Nanobody substitutions against a Halomonas ilicicola DUF2383 protein

The target is a DUF2383 domain-containing protein from Halomonas ilicicola, possibly just one domain of it. The site is a helical face and the N-terminal loop leading into it.

Target sequence: MDNPVKDKNYDMISSLYHLAQGSEMSKQYARDAEKEGDNDAVQLFNELQRNYSEFGDKIARLLKERL

Starting nanobody: QVQLVESGGGSVQAGGSLRLSCAASGNVDSVVIYGWFRQAPGKEREGVAALFPKIDVTYYADSVKGRFTVSLDNAKNTVYLQMNSLKPEDTALYYCAASLEFPPSSLLRTDSYSYWGQGTQVTVSA

Computed backbone of the complex, before any changes:
Amino acid sequence: MDNPVKDKNYDMISSLYHLAQGSEMSKQYARDAEKEGDNDAVQLFNELQRNYSEFGDKIARLLKERL
Amino acid sequence: QVQLVESGGGSVQAGGSLRLSCAASGNVDSVVIYGWFRQAPGKEREGVAALFPKIDVTYYADSVKGRFTVSLDNAKNTVYLQMNSLKPEDTALYYCAASLEFPPSSLLRTDSYSYWGQGTQVTVSA
């Protein structure tokens, strides 16, 4: 059984970073879809951006008490 | 490419304080994480603190938590390490480091960082 020392909170910090990145990318993808007139895609990427932000906020609140 | 220059090292008595600075230049907008490391004589370089500029998260080694604070001045692109309640065991050469990629497995391992400063000496006397 391998028991390496892991950074406390690595998984949550990593998840927070990637959710924040996904939110920013989704904002850009919604803008790209708008330029193409693809309203269904605009709606999808706006929804995706909101979900990334929502989960990011949840992790940030948990990290506040652990950091 | 990122360049890092540390300053602010010196000698202080136990219980004292120092603030280290790390001036960053070059492709600083792409930095994912800054780190502070230290190396005492005869020991391996060890991680002290890390800061993620984009998500405003800081992380500390247990040995310095509550005593050291890392911060960033975005206007000056300068990372600070405020060191309070210094102990003789904090004596070391302190390095600033940066990475443009999210660390793959550890926030305080040297191999997670691509750019390094020259170091600034901190000496804490009993």

Numbering is sequential along each chain, with no antibody scheme. All structures and effects here come from a prediction model, so real binding may differ.

At the start, the nanobody's CDR3 lies across target D7 and Y10, with its F102 reaching along the helix to H18. CDR2 meets target D7, K8, I13, L16 and Y17. This design is the current lead until a mutant scores above it. Substitutions are always in the nanobody.

Y59G/F102I gives a large predicted loss, and the model cannot place the mutant reliably. In CDR2, Y59 lay against target D7 and K8 and hydrogen-bonded to the K8 backbone, while F102 covered target Y10, I13, S14, Y17 and H18. Losing either ring could be responsible.

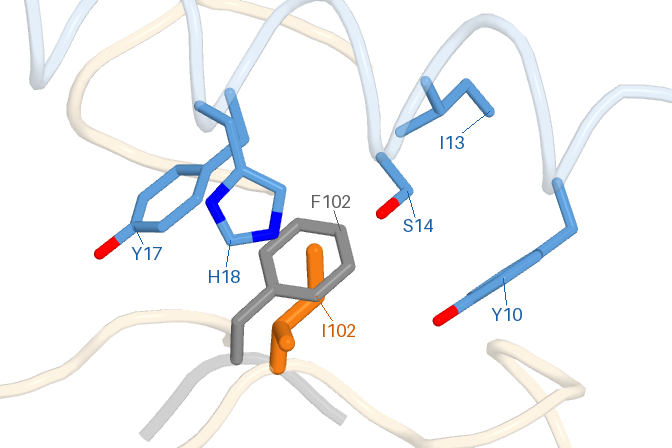
F102I beside target Y10, I13, S14, Y17 and H18, with the old side chain gray, the new one orange and target residues blue. Dashes in these pictures mark polar contacts in a single prediction; only those that persist from model to model count as bonds in the text.

P103G scores below the current lead, also with an uncertain pose. The backbone of P103 hydrogen-bonded to target Y10. Glycine could make that bond too, so proline's contribution is probably to stiffen CDR3.

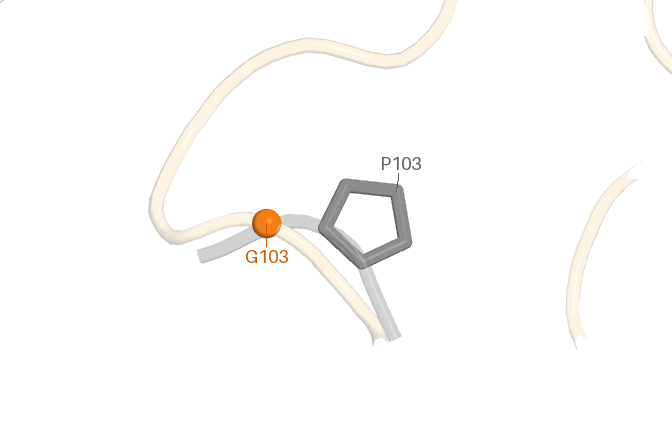
P103G, with no target residue near enough to draw.

With P104K/S105G/S106F, the modelled interaction gets stronger. F106 trades serine's hydrogen bond to target D7 for contact along V5, K6 and D7, whose nonpolar parts offer a ring somewhere to rest. G105 keeps the backbone bond to target Y10 and adds a main-chain bond with D7, while K104 only grazes Y10, losing proline's backbone bond. All three carry forward, their individual shares unresolved.

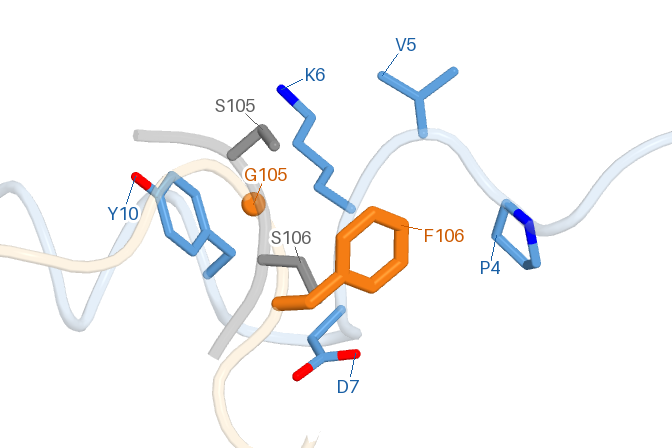
S106F and S105G near target P4, V5, K6, D7 and Y10.

K104R/L108A scores level with the current lead and is dropped. R104 only brushes the target, and A108 gains a backbone bond to target D7. Nanobody Y59 and F106 pick up contacts, but G105 loses its hydrogen bonds and F102 leaves target I13, so the changes may cancel.

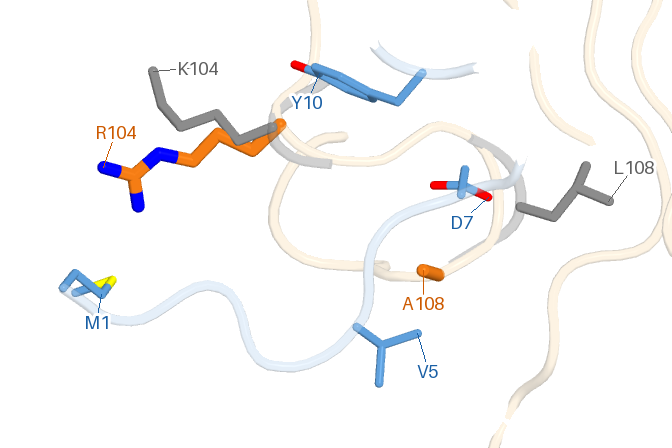
K104R and L108A near target M1, V5, D7 and Y10.

F102Y/G105R/L108I makes the modelled interaction much weaker, leaving no dependable pose. A hydroxyl may fit poorly where F102 meets the helix, or arginine may disturb the backbone that G105 presented to target D7 and Y10. L108 had only marginal contact with D7.

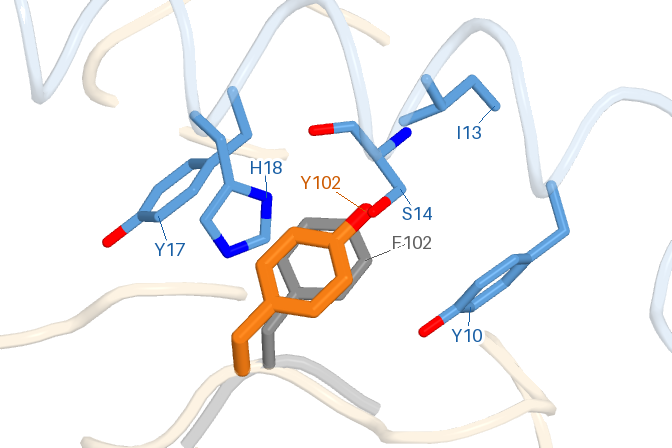
F102Y with target Y10, I13, S14, Y17 and H18.

F52W/I55W brings a large predicted loss, and the placement is again uncertain. These CDR2 positions rested on target I13 and on L16 and Y17, respectively. Two tryptophans may be more than that space can hold.

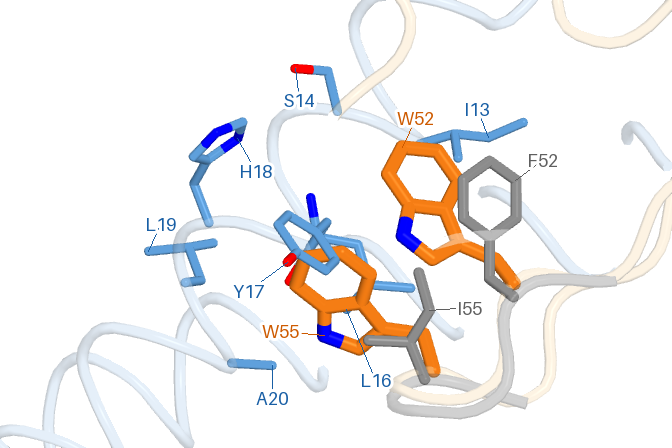
I55W and F52W, overlaid on the earlier design's pose, with target I13, S14 and L16 through A20.

For T58F/L108I, the modelled interaction gets weaker. Both positions remain peripheral, 58 near target L67 and 108 near D7. Nanobody F106 loses contact with D7, but the contacts give no clear cause.

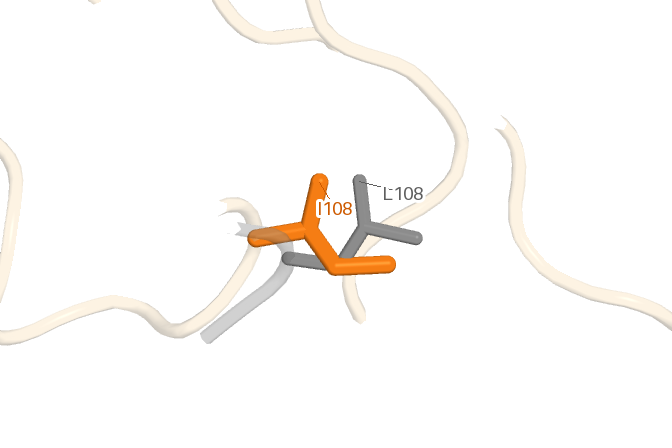
L108I, with no target residue in drawing range.

L107S scores far below the current lead and has no trustworthy pose. Leucine leaned against target Y10 while its backbone bonded to D7. Serine's small polar side chain probably leaves Y10 without a hydrophobic partner.

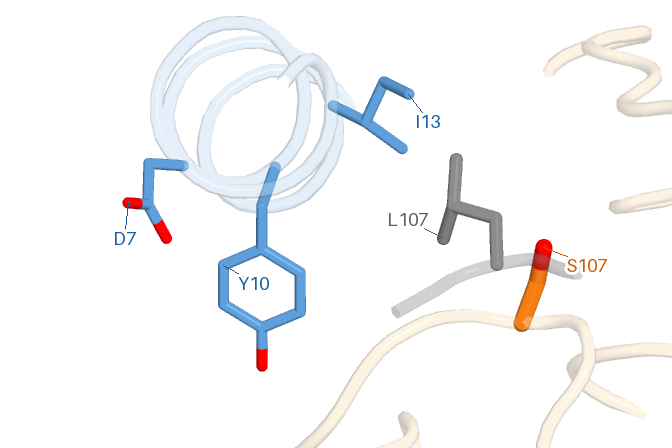
L107S beside target D7, Y10 and I13.

L107F is a predicted gain and carries forward. The ring keeps the contact with target Y10 and the backbone bond to D7, and also reaches I13, as nanobody Y59 now does too. The larger hydrophobic side chain seems to fill the space between Y10 and I13 more completely.

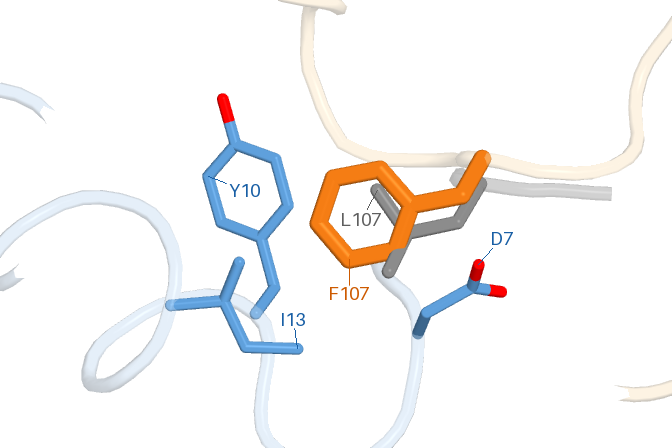
L107F beside target D7, Y10 and I13.

Reverting two positions with F106S/F107L makes the modelled interaction much weaker. S106 merely skims the target loop that phenylalanine covered. L107 still holds target D7 and Y10, but both it and nanobody Y59 lose I13. This supports the value of the two rings together.

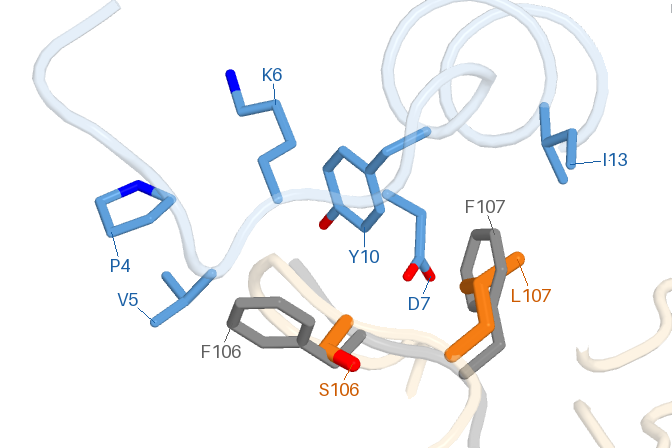
F107L and F106S near target P4 through D7, Y10 and I13.

K54L/V57L scores above the current lead, and both substitutions stay. In CDR2, K54 had no lasting contact, whereas L54 sits against target Y17, A20 and Q21. L57 settles onto target I13 and L67, which valine hardly reached. The leucines probably bury more nonpolar surface, though neither is tested alone.

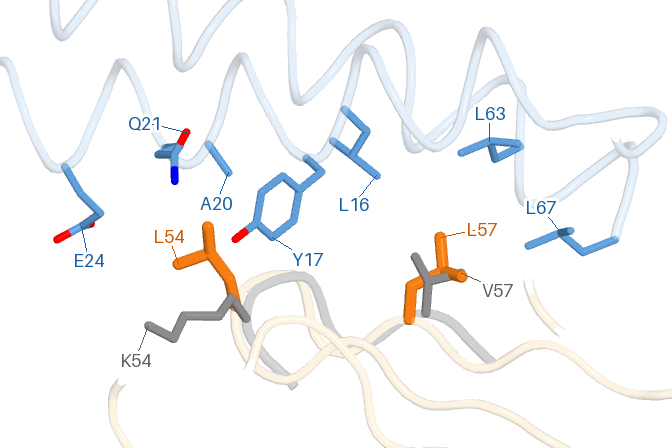
V57L and K54L with target L16, Y17, A20, Q21, E24, L63 and L67.

D29S/T58I/S114K leaves the modelled interaction about the same and is not kept. Positions 29 in CDR1 and 114 in CDR3 make no steady contact before or after, and 58 gives up only a faint touch on target L67. Elsewhere, nanobody G105 gains a backbone bond to target Y10 and F102 loses I13.

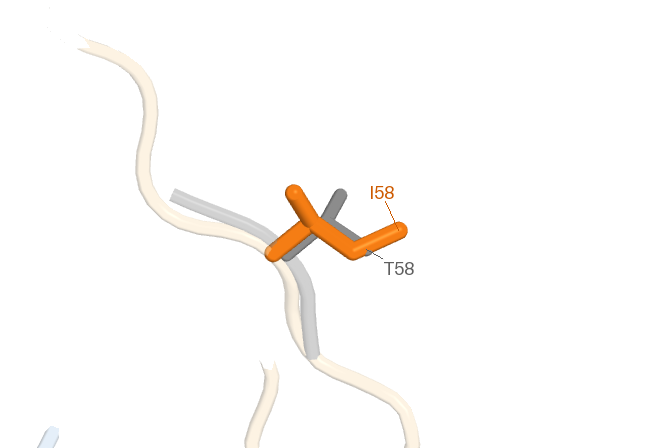
T58I, with no target residue close enough to show.

T58I alone also scores level. Losing that faint contact with target L67 appears to cost little, and threonine stays.

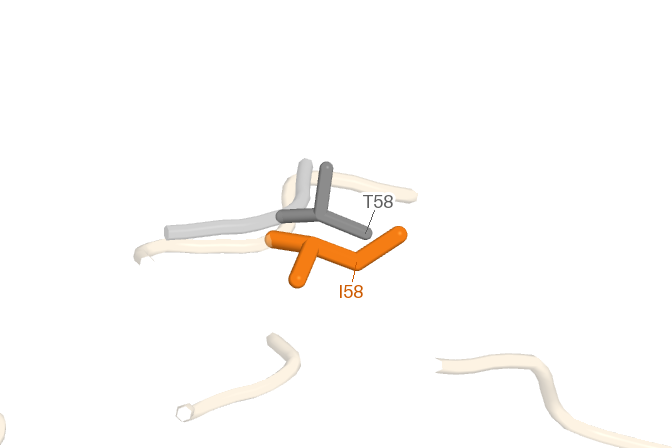
T58I, again without a target residue near enough to draw.

A large predicted loss follows F106M/F107D. M106 touches target D7 and Y10 but gives up V5 and K6, and D107 has no lasting contact at all. Nanobody Y59 loses target I13, and G105 loses its bond to D7. A carboxylate is likely a poor match for a hydrophobic patch beside the acidic D7, although methionine may share the blame.

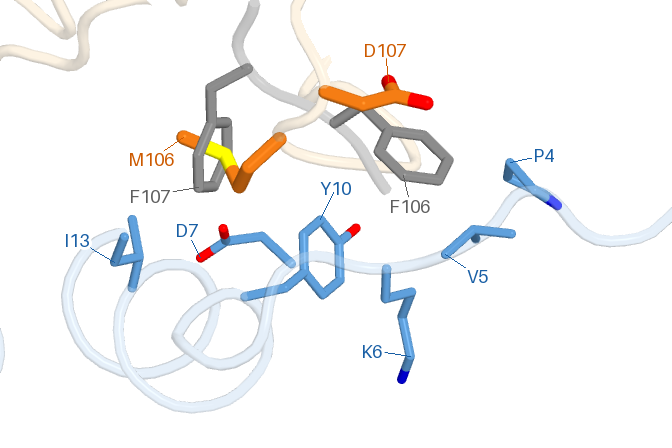
F106M and F107D near target P4 through D7, Y10 and I13.

Y59H/F102Y/F107P scores far below the current lead, with no reliable placement. All three original rings touched target I13, and Y59 and F107 also hydrogen-bonded to D7. Proline removes both a ring and a backbone NH, but any of the substitutions could contribute.

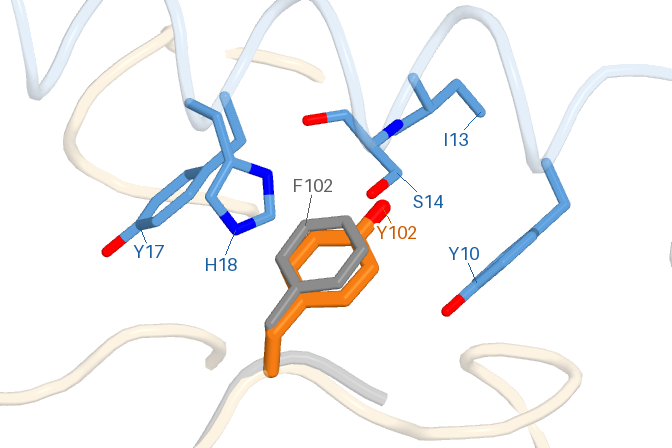
F102Y against target Y10, I13, S14, Y17 and H18.

I33L/S99G/S114K gives no real predicted change and is set aside. None of these CDR1 and CDR3 positions contacts the target steadily in either form. Nanobody G105 gains a backbone bond to target Y10, while F52 loses I13.

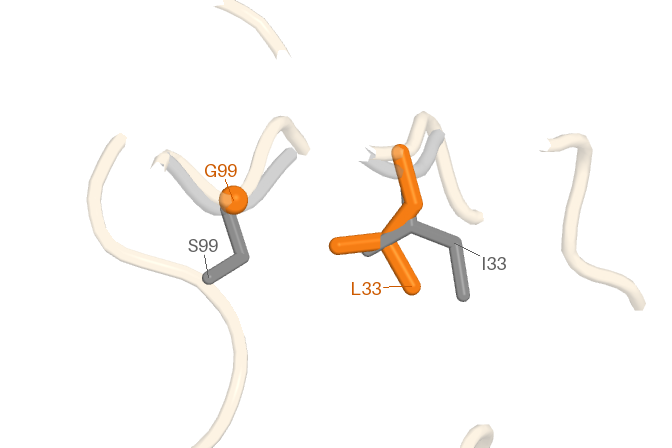
I33L and S99G, with no target residue in drawing range.

With L54F/Y59F/F106S, the modelled interaction gets much weaker. F54 keeps leucine's contacts and extends to target E24. F59 still touches target D7 and I13 but lacks the hydroxyl to bond with D7, and S106 bonds to D7 at the expense of covering V5 and K6. Position 106 is a suspect, since every mutant that removes its phenylalanine does badly, but it never changes alone.

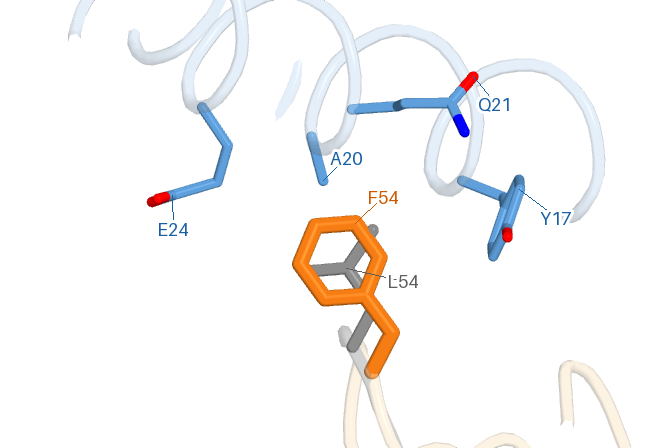
L54F with target Y17, A20, Q21 and E24.

F52Y/L57I/F107Y is a large predicted loss. Y52 stays on target I13, while I57 keeps L67 but loses I13. Y107 retains phenylalanine's nonpolar contacts without its backbone bond to target D7, and nanobody F106 slips off V5 and K6. The added hydroxyls or isoleucine's branching may shift the loops.

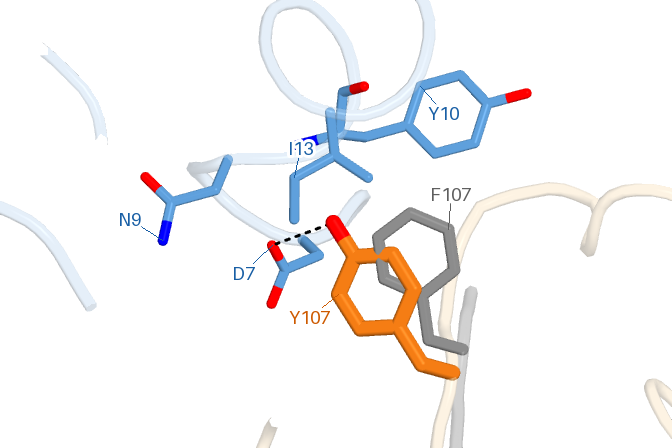
F107Y near target D7, N9, Y10 and I13.

The best design overall is K54L/V57L/P104K/S105G/S106F/L107F. Its modelled interaction is much stronger than the starting design's, and its interface is predicted with confidence.

Final nanobody: QVQLVESGGGSVQAGGSLRLSCAASGNVDSVVIYGWFRQAPGKEREGVAALFPLIDLTYYADSVKGRFTVSLDNAKNTVYLQMNSLKPEDTALYYCAASLEFPKGFFLRTDSYSYWGQGTQVTVSA

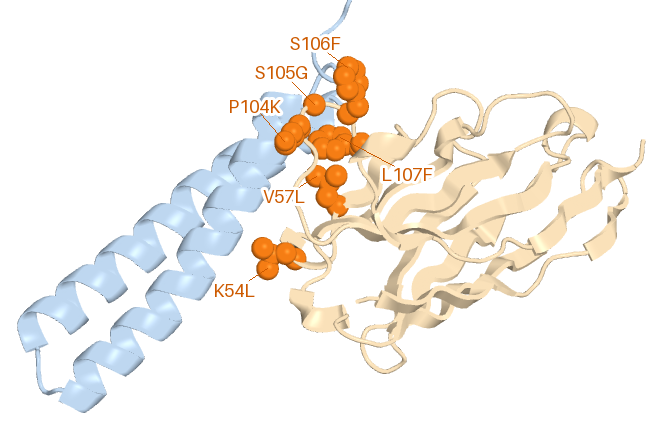
The final complex, with the target pale blue, the nanobody pale orange and side chains that differ from the start as orange spheres.

For this target, the predictions favor hydrophobic cover along the helix and hydrogen bonds at the loop end. In CDR3, that means phenylalanine at 102 across the target helix from Y10 to H18, at 106 along V5 to D7, and at 107 against Y10 and I13. Nanobody P103 supplies a backbone bond to target Y10, and G105 and F107 do the same for D7.

In CDR2, they favor medium-sized aliphatic side chains: L54 and I55 around target Y17, which CDR1's V32 also touches, and L57 between target I13 and L67. Nanobody F52 and Y59 add rings against I13, with Y59 also bonding to D7.

The predictions argue most directly against serine at 107 and glycine at 103. With less certainty, because substitutions came together, they disfavor aspartate or proline at 107, replacing F102 or F106, tryptophans at 52 and 55, and tyrosines at 52 and 107. Changes at the noncontacting positions 29, 33, 99 and 114, or at peripheral 58, bring no predicted gain.